Antibody substitutions against a putative pterin-4-alpha-carbinolamine dehydratase

The target is a bacterial putative pterin-4-alpha-carbinolamine dehydratase: MRTNDANKLLANRSCRSCVWGVKLPGEKIGEYKSQISSEWSFESDGGIEKLYRRWKFKNFNEAKAFVDKISELAEAEGHHPDITFSYDYVEIVLYTHKAGGLAEEDFILAAKIDKIL

The starting antibody Fv, numbered sequentially along each chain, is: VH: EVQLVESGGGLVQPGGSLRLSCAASGFSISDGQIHWVRQSPGKGLEWVARIIPSQDSPRYADSVKGRFTISADTSKNTAYLQMNSLRAEDTAIYYCSRKPHNSEVALDYWGQGTLVTVSS VL: DIQMTQSPILLSASVGDRVTITCRASQDILDNLAWYQQRTNGSPRLLIYSASKLQSGVPSRFSGSRSGTDFTLTISSLQPEDEADYYCQQDYLLPYTFGAGTKVEIK

Structure prediction before any mutation:
């Protein structure tokens, strides 16, 4: 019987199957960075490494529709981003508080969010 | 060829304001990021701000948050740095520079810089 | 913020010498390090990106390497036009940060 899962793409994995709350080593961050959009920004906020991305929309209804899709995804995955939105934009922040930075679930969710639009 | 030209520097009193421009040619500012970096004898090279024009996404160094505003006008292919509440420590040469979208390349093109002097 | 510690501050060498400038990051930044040259009265010019990749138009006597959080810029045979200030910069995380610089002088 095989003892491990050979998941290859982040977008095809589940946050529910990862070891939640474990801060990634730099080598893994480099590997996962290549599997998400280059439009995600890597930023330090109070010493906590986070992923940021903003999307522009025509109006509030379009922004809200995107938020609704992200919210449904977050619930299905059991991992929830910080979401800010207004009339014509949505901004997402991903990190894992208990990890004190970026964990596998943050990259899994980023990769899945990349495929919504 | 890629060019960036800064303008708008000058002498200003503490508490004053200036607006810097970064006019780009040879590429669209919508295809990447525009960064402002300043250089002074006391602090060397210091990152100040960047904007991702396609996202309208500004970011600022802590030393300038609340005082400086970065913006972009894609129709003029120009980025701006509005500097308010200027202090003596803001005295520097201000460069704009480009970081290409979808690239591991760093700040690959820099303008000639524009001098900002804040003194009474 | 990620601190970039650069050494030496001043390097004096002769034309033809092999020169080495080092830069240490205060945390893991992977390969996200750039080297810039700035000649007197000039703007920074990108030499090396991603720790070891040579920017287009930069002479092959320039090279970069990484060992963990220690990074090295090497000029294999110093030329008169290489007299300049040299800076390292991490572009892993905002805010981006620079080393304090190394002045390279020709004897």
């Amino acid at each position: 019987m095989r003892t491990n899962d050979a998941n290859k793409l982040l977008a095809n994995r589940s946050c529910r199957s990862c070891v939640w709350g474990v801060k990634l080593p730099g080598e893994k961050i480099g590997e996962y960075k290549s599997q998400i959009s280059s439009e995600w920004s890597f930023e330090s906020d109070g010493g906590i490494e986070k992923l940021y991305r903003r999307w522009k929309f025509k109006n509030f209804n379009e922004a809200k529709a995107f938020v609704d899709k992200i919210s449904e995804l977050a619930e299905a995955e059991g991992h929830h981003p910080d979401i800010t939105f207004s009339y014509d934009y949505v901004e997402i922040v991903l990190y894992t508080h208990k990890a004190g930075g970026l964990a596998e679930e943050d990259f899994i969710l980023a990769a899945k969010i990349d495929k919504i639009l | 060829e890629v060019q960036l030209v800064e303008s708008g520097g000058g002498l200003v009193q503490p508490g004053g304001s200036l607006r810097l421009s970064c006019a780009a040619s040879g590429f669209s500012i919508s295809d990447g990021q525009i960064h402002w970096v300043r250089q002074s004898p006391g602090k060397g090279l210091e990152w100040v701000a960047r904007i991702i024009p396609s996202q309208d996404s500004p970011r600022y160094a802590d030393s300038v948050k609340g005082r400086f505003t970065i913006s972009a006008d894609t129709s003029k292919n120009t980025a701006y740095l509005q500097m308010n509440s200027l202090r003596a420590e803001d005295t520097a040469i201000y460069y704009c520079s480009r970081k290409p979208h979808n690239s591991e390349v760093a700040l690959d093109y820099w303008g000639q810089g524009t001098l900002v002097t804040v003194s009474s | 913020d990620i601190q970039m510690t650069q050494s030496p501050i001043l390097l004096s060498a002769s034309v033809g010498d092999r020169v080495t400038i080092t830069c240490r990051a205060s945390q893991d930044i992977l390969d996200n390090l750039a080297w810039y040259q700035q000649r007197t009265n000039g703007s920074p010019r990108l030499l090396i990106y991603s720790a070891s990749k040579l920017q287009s138009g930069v002479p092959s006597r320039f090279s970069g390497s990484r060992s963990g959080t220690d990074f090295t810029l090497t000029i294999s045979s110093l030329q008169p036009e290489d007299e300049a200030d040299y800076y390292c910069q991490q572009d892993y995380l905002l805010p981006y940060t620079f080393g304090a610089g190394t002045k390279v002088e020709i004897k």

All structures and outcomes here come from computer prediction, and none has been measured.

1. What does heavy R59V/N102R do to the starting design, the first reference? Result: Predicted affinity is much lower, and no reliable complex emerges. In the reference, heavy R59 in CDR-H2 forms salt bridges with target E43 and E91, while heavy N102 in CDR-H3 rests against target S38. Valine cannot pair with acids, and arginine adds bulk and charge at 102, but this mutant cannot separate the effects.

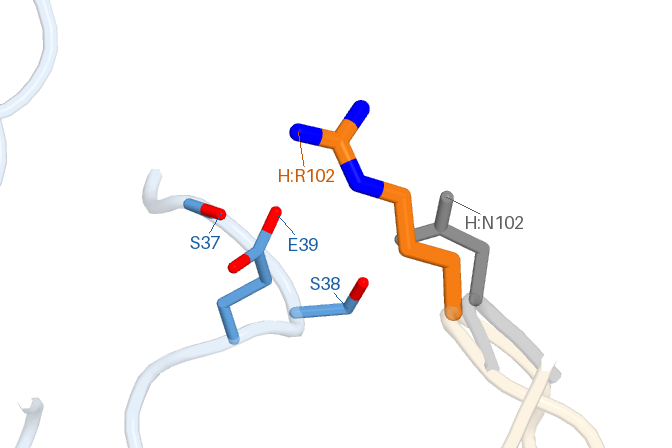
Heavy N102R is overlaid on the reference pose near target S37, S38 and E39, with old side chains gray, new ones orange and target residues blue. Here and below, any dashes link polar atoms that lie close in one sampled model; the text counts only contacts that most of the models share.

2. How does light L94I, in CDR-L3, compare with the reference? Result: It is predicted to improve binding and becomes the reference. Both residues make backbone-to-backbone hydrogen bonds with target strand residues F42 and S44 and pack against E43. The unchanged contacts do not explain the gain, though beta-branched isoleucine may favor the extended backbone that such pairing needs.

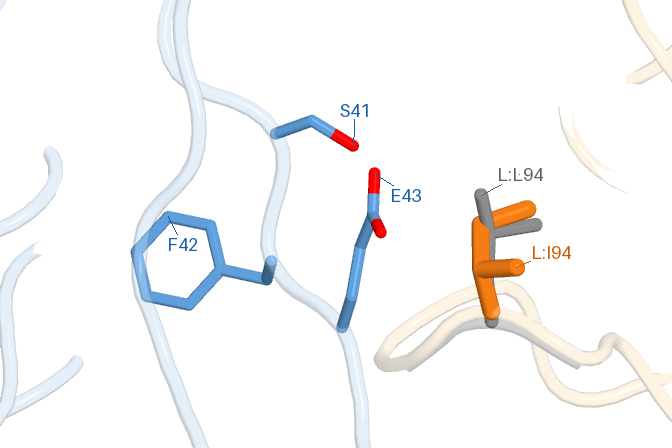
Light L94I is shown beside target S41, F42 and E43.

3. What follows from light L30I, in CDR-L1? Result: Predicted affinity is higher, so this substitution is also carried forward. Leucine lies against G26 and I29 of a target helix, and isoleucine keeps those contacts while adding G30. Glycines leave a helix surface open to close approach, and isoleucine's shape probably fits this patch more snugly.

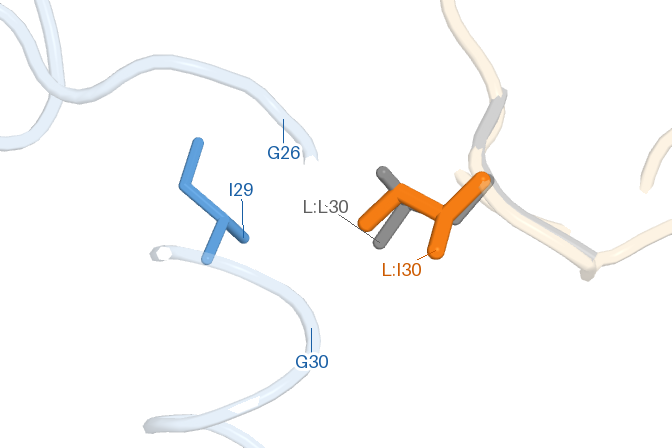
Light L30I is shown with target G26, I29 and G30.

4. What happens with heavy R59V alone? Result: The mutant comes out far behind in the prediction, without a dependable pose. Short, neutral valine cannot reproduce arginine's packing against target E43 or its salt bridges to E43 and E91. This substitution could therefore account for the first mutant's loss, leaving the effect of heavy N102R unknown.

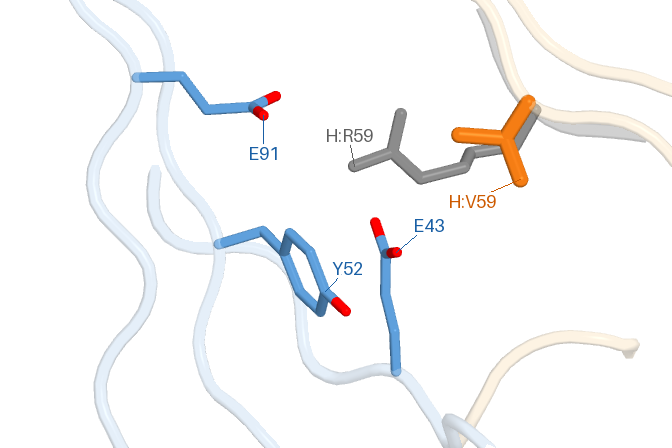
Heavy R59V is overlaid on the reference pose near target E43, Y52 and E91.

5. How does the polar substitution light I94N fare? Result: Predicted affinity is about the same, and isoleucine stays. Asparagine hydrogen-bonds to target E43, replacing the packing there and the backbone bonds to F42 and S44. Also lost are heavy R50's hydrogen bond to target S41, heavy D56's salt bridge to target K56 and heavy R59's packing against target E43. The new bond may compensate in part, but the contacts do not fully explain the even outcome.

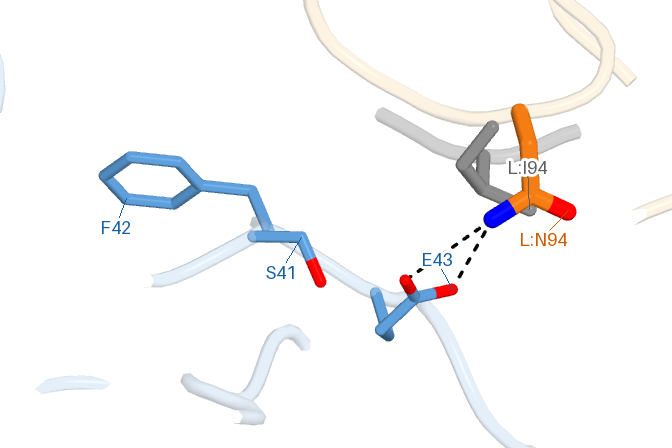
Light I94N is shown beside target S41, F42 and E43.

6. What is the effect of heavy R59S? Result: It is expected to hurt binding severely, and the antibody has no trustworthy placement. Serine can donate a hydrogen bond, but it lacks the reach and charge that let arginine pair with target E43 and E91. Polarity alone appears insufficient here.

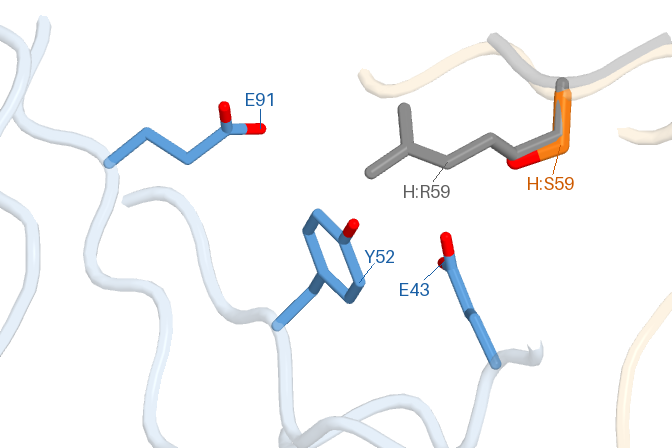
Heavy R59S is overlaid on the reference pose near target E43, Y52 and E91.

7. Where does heavy S54D/D56H, in CDR-H2, stand against the reference? Result: It falls far behind in the prediction, with the binding mode unresolved. Heavy S54 only grazes target E39 and K56, whereas heavy D56 packs against and forms a salt bridge with target K56, and makes a backbone hydrogen bond to target R54. Histidine removes the negative charge, and the new aspartate may repel target E39. Either could be responsible.

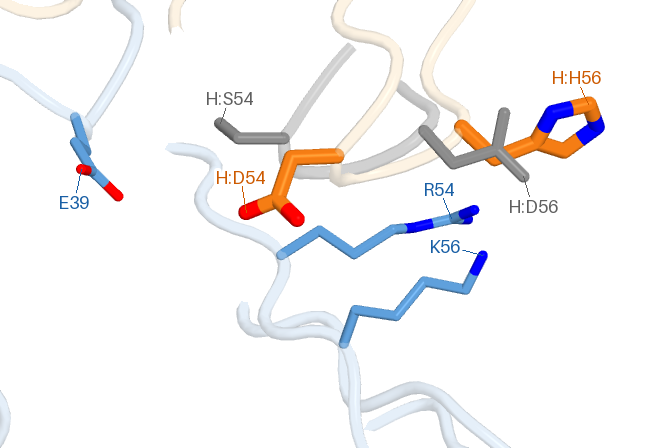
Heavy S54D/D56H is shown with target E39, R54 and K56.

8. What does light Q27L/Y92N do? Result: The pair is predicted to impair binding greatly, and no convincing complex forms. Light Q27 in CDR-L1 and Y92 in CDR-L3 both hydrogen-bond to target E49, and the tyrosine also packs against target I29, F42 and E49. Leucine's side chain cannot hydrogen-bond, and asparagine lacks the ring's broad surface. Both losses plausibly matter, though their shares are unknown.

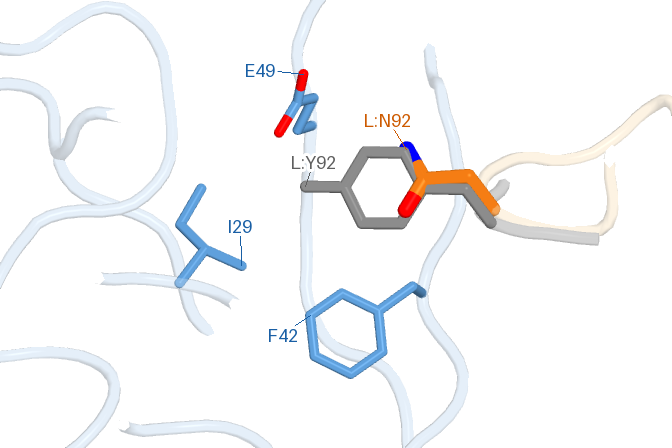
Light Y92N is overlaid on the reference pose near target I29, F42 and E49.

9. How does heavy D56V compare? Result: Predicted affinity is far lower, and the pose is uncertain. Valine is close to aspartate in size but offers no charge to target K56, and its branching may disturb the backbone bond to target R54. Since mutant 5 loses this salt bridge at little predicted cost, loop shape or the aspartate's polarity may matter as well.

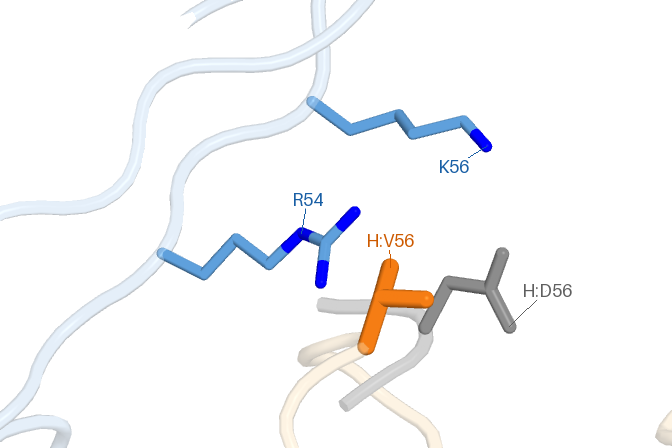
Heavy D56V is shown beside target R54 and K56.

10. What comes of heavy Q55Y, also in CDR-H2? Result: It is expected to hurt binding heavily, leaving no credible docking arrangement. Glutamine hydrogen-bonds to the backbone of target E39 and R54 and packs against R54. Its slim, flexible side chain ends in an amide that both donates and accepts hydrogen bonds, an arrangement that a bulky tyrosine ring probably cannot match.

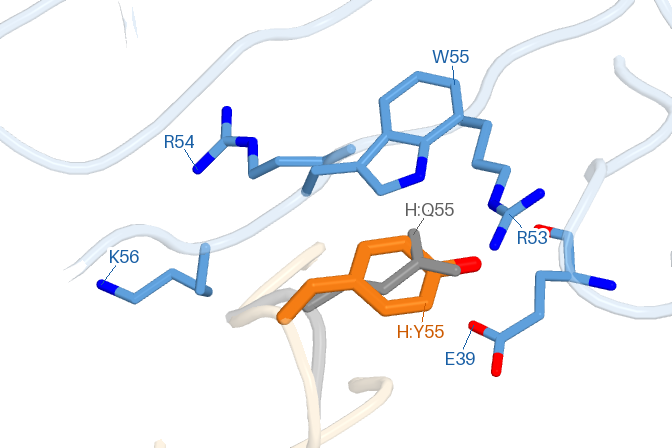
Heavy Q55Y is overlaid on the reference pose near target E39, R54 and K56.

11. What happens when heavy R59H is combined with light Y92W? Result: Predicted affinity is much lower, with no well-defined complex. Histidine is shorter than arginine and mostly neutral, a poor partner for target E43 and E91. Tryptophan could cover target I29 and F42, but it is larger than tyrosine and lacks the hydroxyl available to E49. The heavy substitution may explain the whole drop, so tryptophan cannot be judged separately.

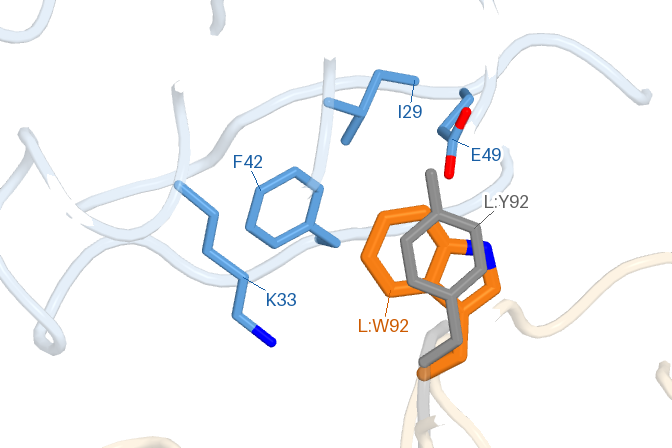
Light Y92W is shown with target I29, K33, F42 and E49.

12. How does heavy Q33S/N102D fare? Result: It comes out ahead in the prediction and becomes the reference. Heavy 33, in CDR-H1, has no persistent target contact as either residue, while heavy 102 goes from none to brushing target S38. Light L93 gains packing against target S44, and heavy H101 loses a hydrogen bond to target E39. These small shifts do not clearly explain the gain, and neither substitution can be credited alone.

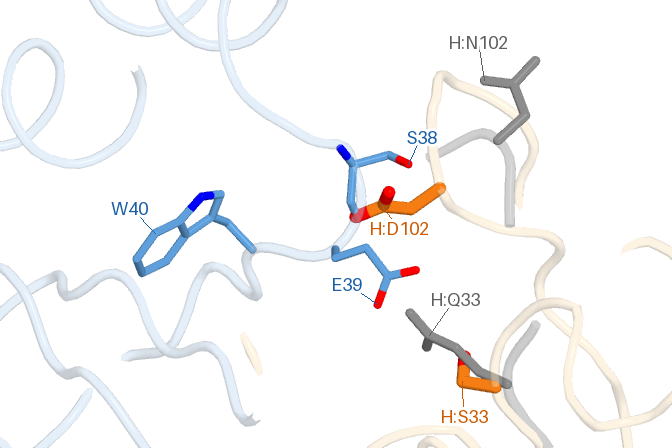
Heavy Q33S/N102D is shown with target S38, E39 and W40.

13. What is the effect of heavy R59N together with light I30T? Result: The mutant is predicted to impair binding sharply, and it adopts a different pose. Heavy N59 has no lasting target contact in place of the salt bridges to E43 and E91. Light T30 leaves target G26, I29 and G30 to pack against and hydrogen-bond with E72. That contact probably reflects a displaced antibody after arginine's loss, although threonine may contribute.

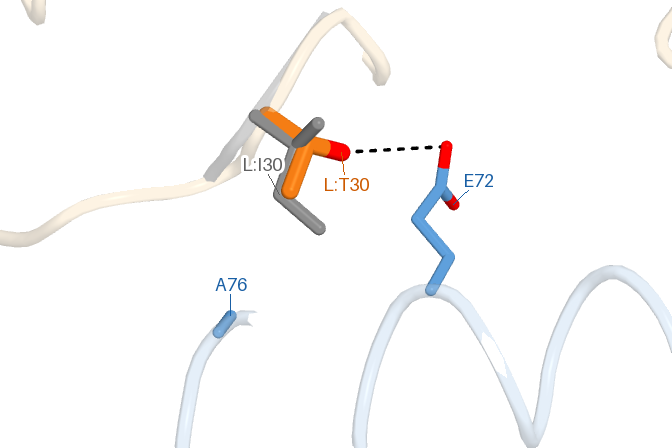
Light I30T is shown near target E72 and A76, with the reference antibody overlaid on the mutant's pose.

14. What does heavy H101L, in CDR-H3, change? Result: Predicted affinity is essentially level, so histidine is kept. Histidine packs against target E39, whereas leucine makes a backbone hydrogen bond to target S38, and heavy D102 also gains a hydrogen bond to S38. This target loop seems to accept alternative contacts of similar value.

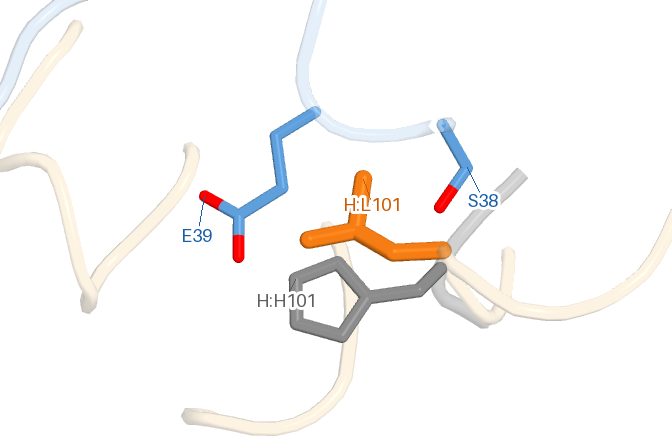
Heavy H101L is shown beside target S38 and E39.

15. How does light D31N, in CDR-L1, compare? Result: It is expected to make little difference and is not adopted. Neither residue touches the target consistently, which may be why removing the charge matters so little. Light L93 loses its packing against target S44 without an evident penalty.

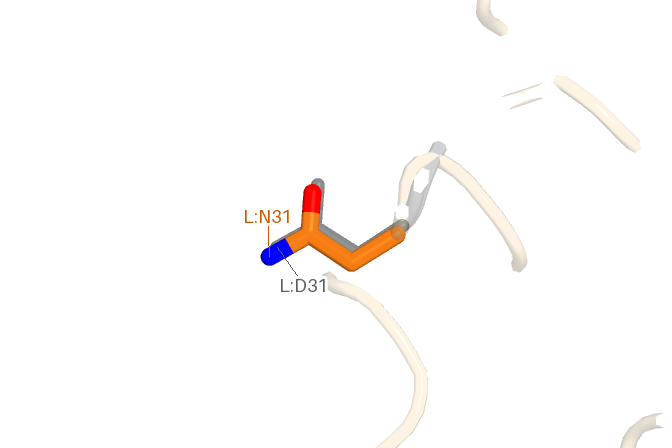
Light D31N is shown with no target residue near enough to draw.

16. What follows from heavy R59K? Result: Predicted affinity is lower, though the drop is smaller than with the other replacements here. Lysine keeps the packing and salt bridge with target E43 and adds packing against target Y52, to which heavy S57 gains a hydrogen bond. The salt bridge to E91 disappears, suggesting that arginine's broad guanidinium group spans these acids better than lysine's amine.

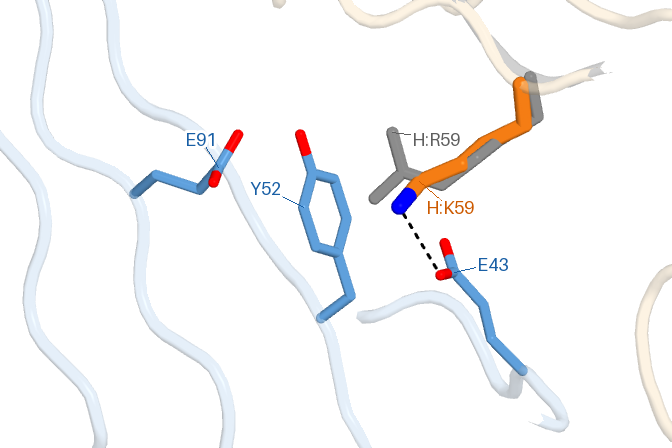
Heavy R59K is shown with target E43, Y52 and E91.

The best design overall is mutant 12, carrying heavy Q33S/N102D and light L30I/L94I. Its modelled interface is confident, and its predicted affinity is much higher than the starting design's: VH: EVQLVESGGGLVQPGGSLRLSCAASGFSISDGSIHWVRQSPGKGLEWVARIIPSQDSPRYADSVKGRFTISADTSKNTAYLQMNSLRAEDTAIYYCSRKPHDSEVALDYWGQGTLVTVSS VL: DIQMTQSPILLSASVGDRVTITCRASQDIIDNLAWYQQRTNGSPRLLIYSASKLQSGVPSRFSGSRSGTDFTLTISSLQPEDEADYYCQQDYLIPYTFGAGTKVEIK

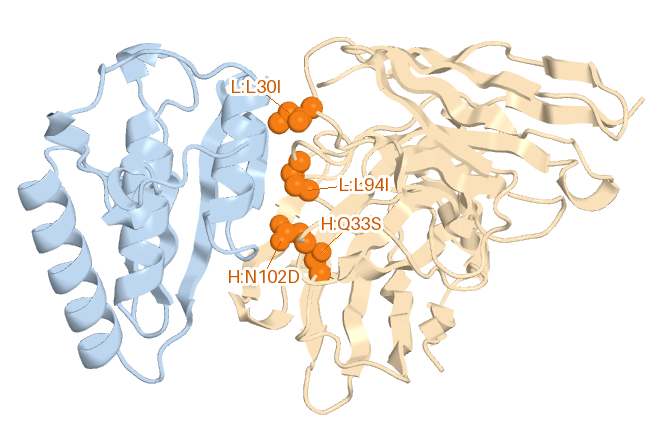
The final complex shows the target in pale blue, the antibody in pale orange and side chains that differ from the start as orange spheres.

Against this target, the predictions favor a CDR-H2 matched in charge and shape: arginine at heavy 59 for target E43 and E91, glutamine at heavy 55 for the backbone of target E39 and R54, and aspartate at heavy 56 beside target K56. Heavy R50 also pairs with E43 but is untested.

In the light chain, they favor isoleucine at 30 against the target helix and at 94 along the target strand, where asparagine is tolerated too. Light Q27 and Y92 supply hydrogen bonds to target E49 and are best retained, although they change only in double mutants. Heavy S33 and D102 are favored as a pair, while heavy 101 and light 31 show some latitude. The predictions argue most strongly against short or neutral residues at heavy 59, a bulky ring at heavy 55 and replacing the acid at heavy 56.